# Nanobody mutations against a Caenorhabditis DUF38 protein

The target is a DUF38 domain-containing protein from Caenorhabditis.

Target sequence: MLITILSSKINSSLIFQEPLDYNLEIDKTLLGIESAVRNQSDSEFSEFFSETFDASDWYRKFMGKLTQEQAETYSLSRFGDVKDGRSVQFTESIRMNETFTRRTPFDAVFIEVENERRVVIDSLTVHDGRYADEEDGGR

Starting nanobody, numbered sequentially rather than by an antibody scheme: EVQLQASGGGLVQAGGSLRLSCAASRSDLKFLYQGWYRQAPGKQRELVASIFSDGNTNYPDSVKGRFAISRDNAENTVYLQMNSLKPEDTAVYYCNTFAGPNQDFWGQGTQVTVSS

The two are predicted to dock like this:
Amino acid sequence: MLITILSSKINSSLIFQEPLDYNLEIDKTLLGIESAVRNQSDSEFSEFFSETFDASDWYRKFMGKLTQEQAETYSLSRFGDVKDGRSVQFTESIRMNETFTRRTPFDAVFIEVENERRVVIDSLTVHDGRYADEEDGGR
Amino acid sequence: EVQLQASGGGLVQAGGSLRLSCAASRSDLKFLYQGWYRQAPGKQRELVASIFSDGNTNYPDSVKGRFAISRDNAENTVYLQMNSLKPEDTAVYYCNTFAGPNQDFWGQGTQVTVSS
Repeated sequence: MLITILSSKINSSLIFQEPLDYNLEIDKTLLGIESAVRNQSDSEFSEFFSETFDASDWYRKFMGKLTQEQAETYSLSRFGDVKDGRSVQFTESIRMNETFTRRTPFDAVFIEVENERRVVIDSLTVHDGRYADEEDGGR
Repeated sequence: EVQLQASGGGLVQAGGSLRLSCAASRSDLKFLYQGWYRQAPGKQRELVASIFSDGNTNYPDSVKGRFAISRDNAENTVYLQMNSLKPEDTAVYYCNTFAGPNQDFWGQGTQVTVSS
């Protein structure tokens, strides 16, 4: 049987199986988190975190308390390129009121989602540890 | 489901220009990222232009200054203006729209052939 298999079924995974551009995929994830917080959606937010990260708990503690006005100003800004295999620093910014914008620098580790060609946050820590005091809202 | 229609490819002489278009089938799709990729035979697919929802654009050095990505929000269409084309720009060009984890869409591609 002489059948052109390539013409009948192109393996689309072959076209899209080159190595991930981790800076690009991280930026997509950060924008997705921004969108989820601005939409005030725990379920959308949770899609950008690994299954081992308790994203619902994080959302309830830090994002779900925001007013709609505050949530609409939520932004994430990556600082520098990916380091050491998938680590990156980014700054979280929220305008809390007319005179105060809360900025929290994070170190994050991203992992690939199996079969989905995207990355999610696997861990978050406040950069330099000394900003990680949850009592004062610095995280 | 969203369908992306890529068009505007063709045969052009070296030094010439083409404008690629990528139209989405849904006008209500809010994108986070849009990109143009290309793949030549026997090579890996590579990004050639990207635009984020905040308006930031990025280009690899191989096309910087020659290619420009833009978006017409009213037409829900992203464009790639390709100037000063070289034979090494010959490839199938694919558009991509990312609007979230389950909303990552790809066009079927349009052939660009640059003759010397």

All structures here are computed, and the effect of each mutation is inferred from those predictions, not measured.

## Trial 1: F98->Y + D104->S

F98->Y + D104->S is predicted to impair binding. In the starting binder's CDR3, F98 rests against target K28, and D104 only grazes that lysine. The pair adds a hydroxyl to the ring and removes a negative charge near the lysine. The mutant cannot be placed reliably on the target, and the two effects cannot be separated.

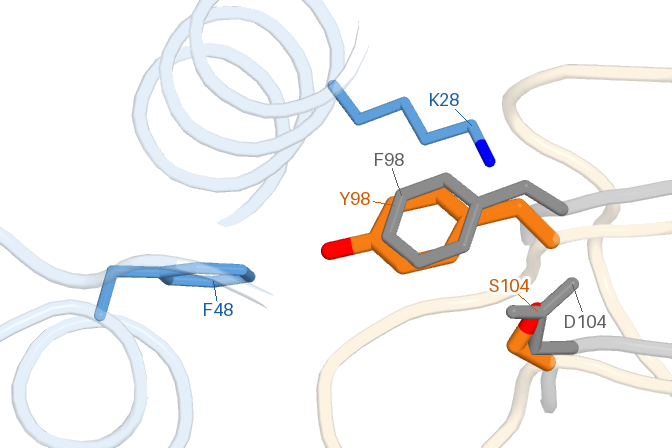
F98->Y + D104->S near target K28 and F48, with old side chains in gray, new ones in orange and target residues in blue. Here and below, any dashes link polar atoms that lie close in one sampled model; the discussion ignores those that don't recur across predictions.

## Trial 2: L32->I + N102->R

With L32->I + N102->R, predicted affinity increases sharply. In CDR1, L32 packs against target L31, whereas I32 also reaches K28 and G32 on the same helix. In CDR3, N102 hardly meets target E47, but the longer, positively charged R102 forms a salt bridge with it. Binder F52 also gains contact with target K28. Better packing and charge pairing are both plausible contributors, and both mutations carry forward in the new incumbent.

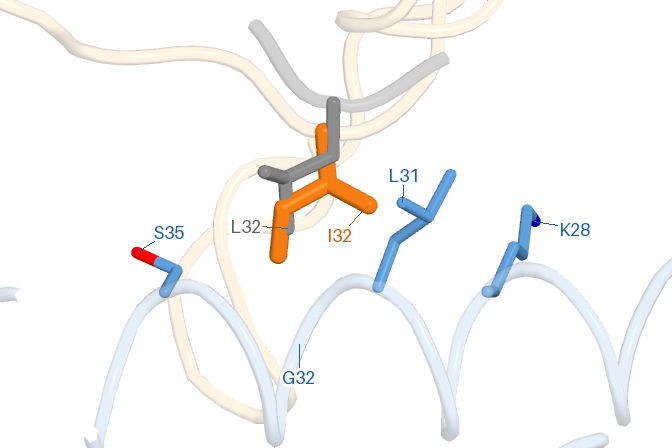
L32->I beside target K28, L31, G32 and S35.

## Trial 3: F98->Y + P101->N

F98->Y + P101->N ranks far lower than the incumbent. The binder shifts, and Y98 leaves target K28 to pack against and hydrogen-bond with E47 and R118. In CDR3, P101 lies against target F48 and R118, while N101 instead makes a backbone hydrogen bond to E47. The new hydrogen bonds apparently fail to make up for the original packing.

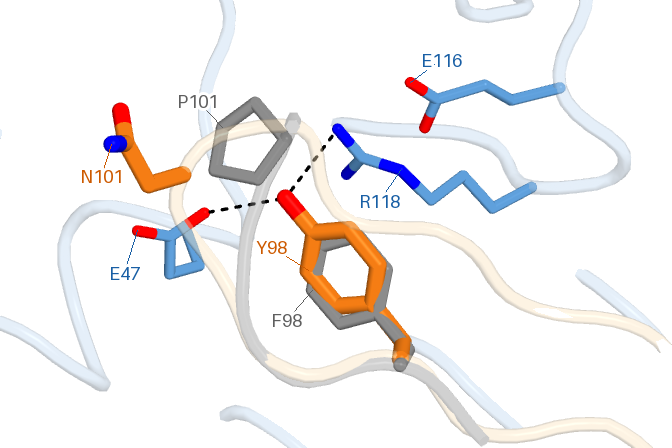
P101->N + F98->Y with target E47, E116 and R118, the old binder overlaid on the new pose.

## Trial 4: S53->T + R102->Q

The S53->T + R102->Q mutant is predicted to bind much more weakly. S53 in CDR2 only skims target L31, while R102 pairs with target E47. Neutral glutamine cannot form that salt bridge, which makes it the likelier cause, but no dependable pose emerges and threonine may contribute.

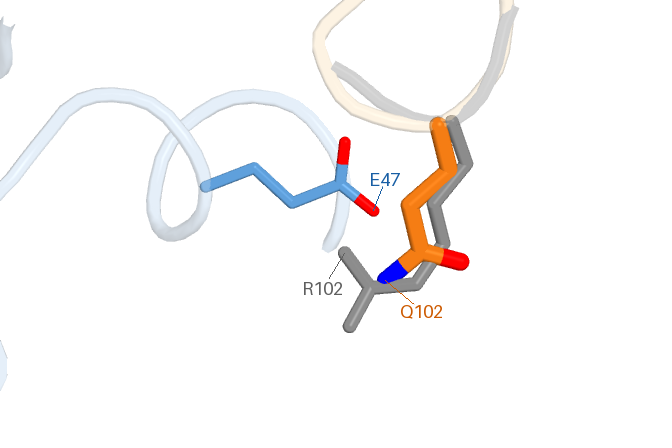
R102->Q beside target E47.

## Trial 5: P101->L + R102->T

Predicted affinity decreases steeply with P101->L + R102->T. The pair removes the proline lying on target F48 and R118 along with the charge facing E47, and the model finds no convincing complex. Leucine is hydrophobic but does not constrain the backbone as proline does, so loop shape and charge pairing may both suffer.

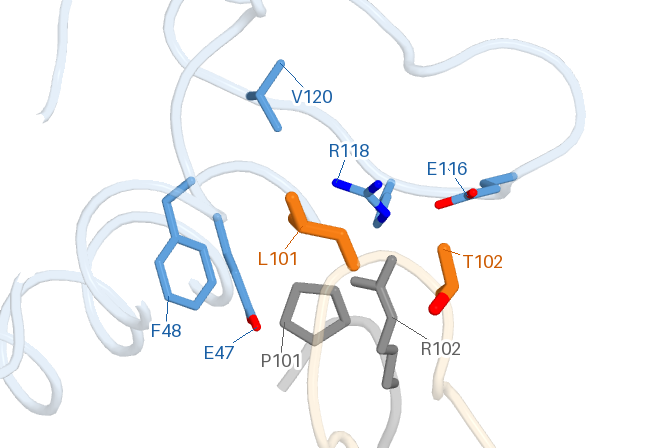
P101->L + R102->T among target E47, F48, E116, R118 and V120.

## Trial 6: Y33->F

Y33->F is predicted to improve binding. This CDR1 ring packs against target L24 and K28 both before and after, and binder framework residue R45 gains contact with target I15. The local contacts do not explain the gain, though a ring without a hydroxyl may better suit leucine and the hydrocarbon stem of lysine. F33 joins the incumbent.

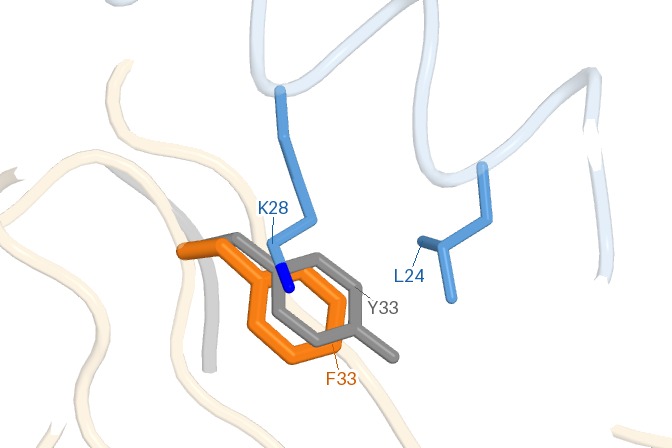
Y33->F against target L24 and K28.

## Trial 7: F98->E

F98->E ranks lower. Glutamate keeps contact with target K28 and adds a salt bridge to it, but also brings a negative charge close to target E25. Binder R102 gains a salt bridge with target E116 while approaching the like-charged R118. Packing is lost between binder R45 and target I15, and between binder P101 and target E47. The new charge pairs seem poor compensation for the missing ring and added repulsion.

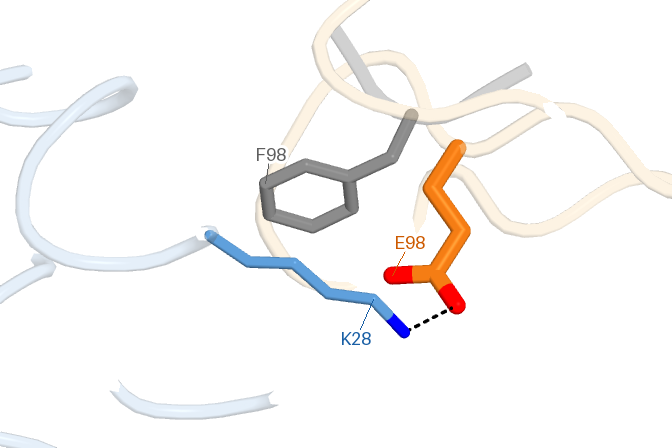
F98->E beside target K28.

## Trial 8: F98->I

F98->I is predicted to impair binding severely. The phenylalanine lies against target K28, whereas the isoleucine mutant has no trustworthy placement. Hydrophobicity alone appears insufficient here: a flat ring may fit along the lysine, or support CDR3, in a way that a branched side chain cannot.

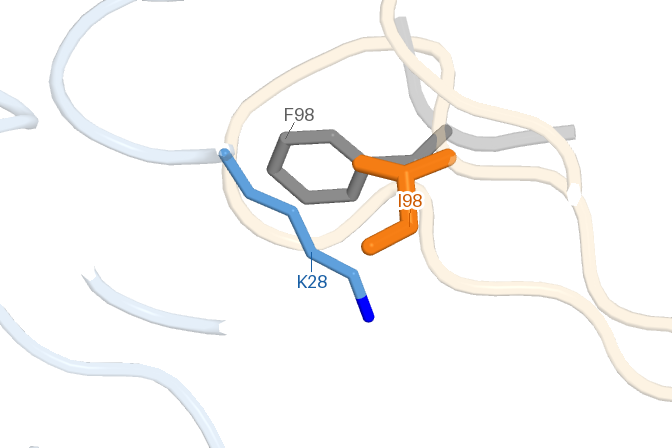
F98->I beside target K28.

## Trial 9: F52->L + F98->L

With F52->L + F98->L, the binder ranks far lower. F52 in CDR2 spans target L24, D27, K28 and L31, but L52 reaches only L31. L98 still touches target K28. Binder P101 trades target R118 for E44, binder R102 pairs with target E116 near the like-charged R118, and binder Q44 loses target E18. Reduced coverage of the helix is a plausible cause, although neither leucine is tested alone.

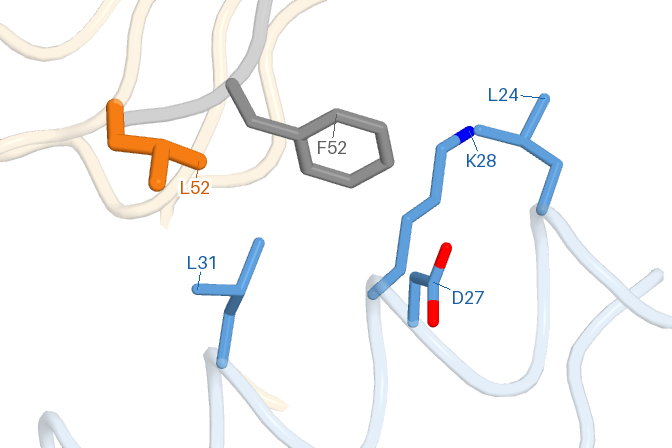
F52->L facing target L24, D27, K28 and L31.

## Trial 10: F52->P

F52->P brings a large decrease in predicted affinity. Of the target residues under the phenylalanine, proline retains only L31, and the binder moves. Binder I32 loses target K28 and picks up S35, while binder R45 loses target I15. Proline probably cannot cover the same surface, and it may also distort the backbone.

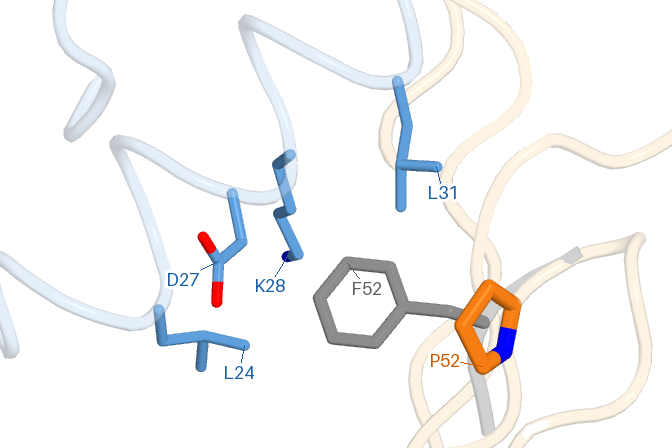
F52->P facing target L24, D27, K28 and L31.

## Trial 11: D54->N

The D54->N mutant is predicted to bind more tightly. In CDR2, D54 makes only glancing contact with target L31, whereas N54 packs against it. A neutral amide is likely easier to place beside leucine than a charged carboxylate, which is costly to strip of water. The gain comes even though binder R45 stops packing against target I15 and F16, and binder W106 loses F16. N54 is carried forward in the incumbent.

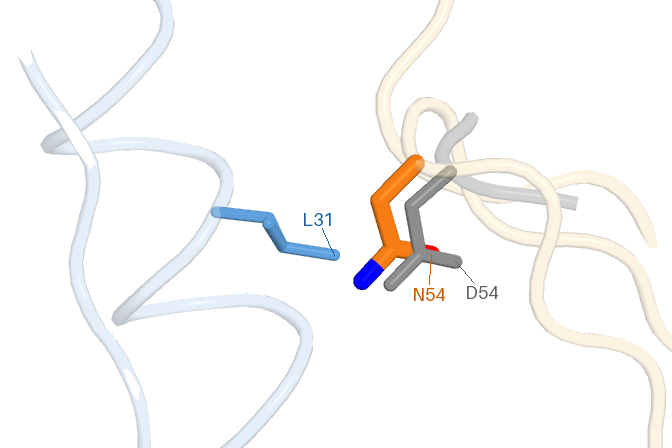
D54->N beside target L31.

## Trial 12: I32->P

I32->P ranks far below the incumbent. The isoleucine sits against target K28, L31 and G32, and with proline the complex becomes too uncertain to interpret. Proline has less reach than isoleucine or leucine and restricts the backbone, so it may disrupt both the packing and the shape of CDR1.

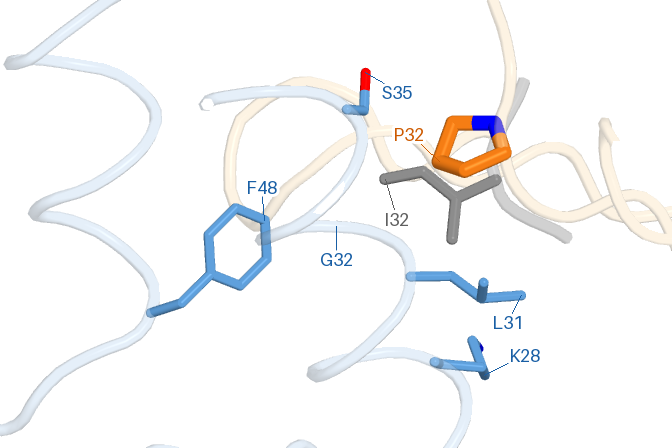
I32->P near target K28, L31, G32, S35 and F48.

## Trial 13: N54->R + P101->L

N54->R + P101->L is predicted to bind far more weakly. A long, charged side chain replaces the amide against target L31, and leucine replaces the proline against target E47, F48 and R118. No reliable arrangement results. P101->L also features in the much weaker prediction of trial 5, but it has a partner mutation each time, so its share remains uncertain.

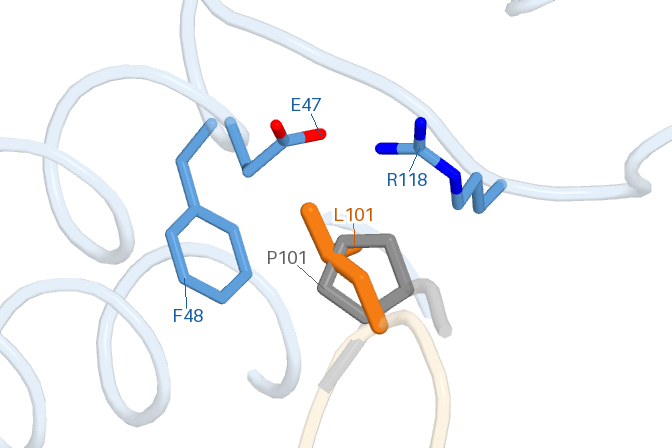
P101->L near target E47, F48 and R118.

## Trial 14: F52->V

Predicted affinity decreases with F52->V. Valine gives up target L24, D27 and K28 and only brushes L31. As the pose shifts, binder F33 reaches target L31 and binder Y37 reaches L24, while binder I32 trades K28 for S35. Binder Q44 loses target E18, and binder R45 moves away from the like-charged target R117. Neighboring rings seem unable to replace F52 fully.

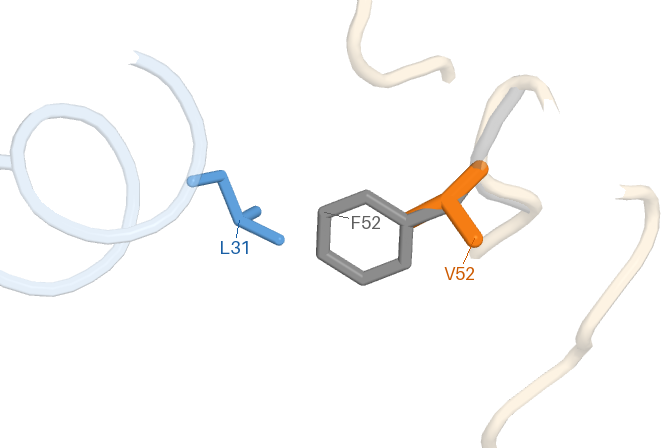
F52->V near target L31, the old binder overlaid on the new pose.

## Trial 15: F52->S

F52->S is predicted to impair binding greatly. Serine keeps only target L31, and the binder shifts. Again binder F33 and Y37 reach target L31 and L24, respectively, and binder I32 loses K28. Binder D104 gains a salt bridge with target K28 without rescuing the result. Every smaller replacement suggests a need for the broad ring, though the contacts do not clearly explain why valine costs less.

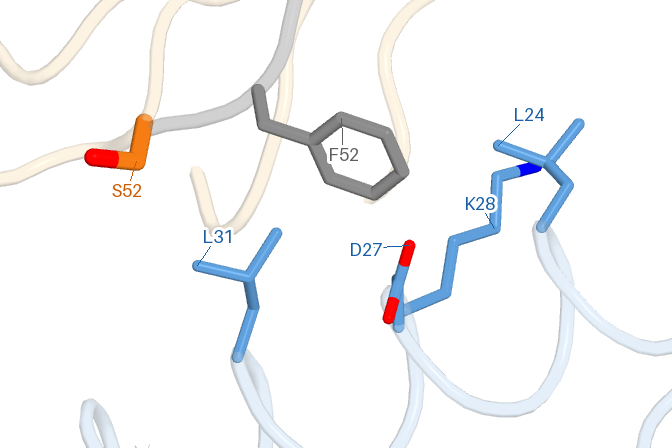
F52->S facing target L24, D27, K28 and L31.

## Trial 16: F98->Y

F98->Y alone leaves predicted affinity essentially unchanged. Tyrosine packs against target K28 as phenylalanine does, and binder Q44 gains contact with target P19. The ring seems to be what matters, with the hydroxyl tolerated. This points toward D104->S and P101->N in trials 1 and 3, although those trials start from different incumbents. F98 stays.

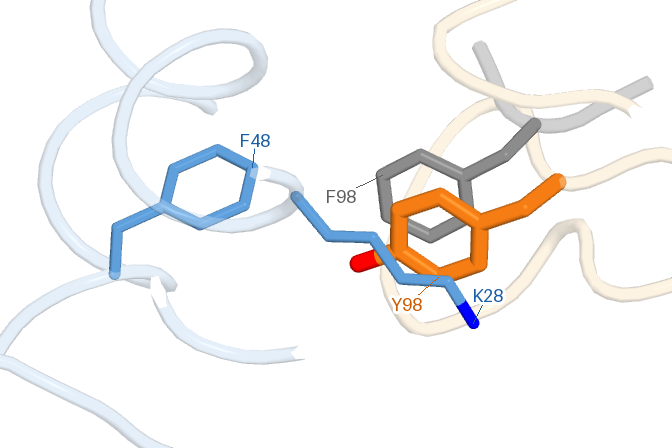
F98->Y near target K28 and F48.

## Trial 17: F98->E + P101->K

F98->E + P101->K ranks far lower. Charged side chains replace the ring on target K28 and the proline on target E47, F48 and R118, leaving no credible pose. Lysine could in principle pair with E47, but would also lie near the positive R118. F98->E already lowers predicted affinity alone, and the larger drop here suggests a further cost from K101.

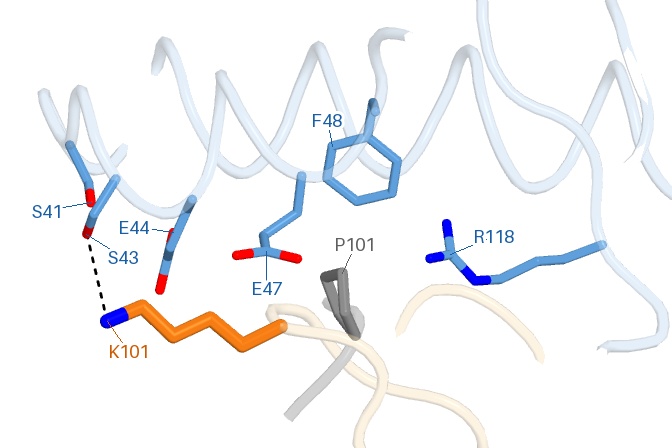
P101->K among target S41, S43, E44, E47, F48 and R118.

## The final design

The best design is the incumbent from trial 11, carrying L32->I + Y33->F + D54->N + N102->R. It ranks far higher than the start, and its interface is predicted with confidence.

Final sequence: EVQLQASGGGLVQAGGSLRLSCAASRSDLKFIFQGWYRQAPGKQRELVASIFSNGNTNYPDSVKGRFAISRDNAENTVYLQMNSLKPEDTAVYYCNTFAGPRQDFWGQGTQVTVSS

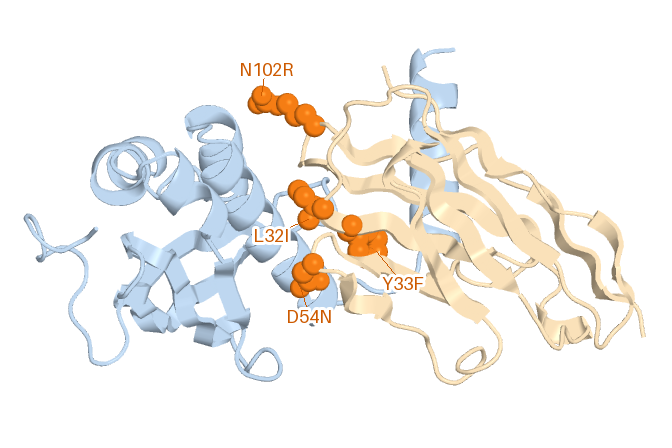
The final complex, with the target in pale blue, the binder in pale orange and the side chains that differ from the start as orange spheres.

## What this target wants

The predictions favor hydrophobic and aromatic coverage of the target helix bearing L24, D27, K28, L31 and G32. On the binder, that means isoleucine at 32, phenylalanine at 33 and 52, and phenylalanine or tyrosine at 98. All of these touch target K28, which appears to serve better as a packing surface than as a charge partner for position 98. Beside target L31, neutral asparagine at binder position 54 is preferred to aspartate.

Around target E47, F48 and R118, the predictions favor binder P101 followed by R102, which forms a salt bridge to E47. Mutations at these positions always come with another change, so their individual importance is less certain.

The binder's framework supplies a further modelled patch, untested by mutation. Its Q39, Q44 and R45 hydrogen-bond to the backbone of target F16 or Q17, its Y37 packs against target E18, and R45 forms a salt bridge with E18 despite the nearby target R117.

On the binder, the predictions argue against shrinking F52, losing the ring at 98, placing proline at 32, or replacing P101 or R102. Extra hydrogen bonds or salt bridges do not appear to compensate when the aromatic packing is lost.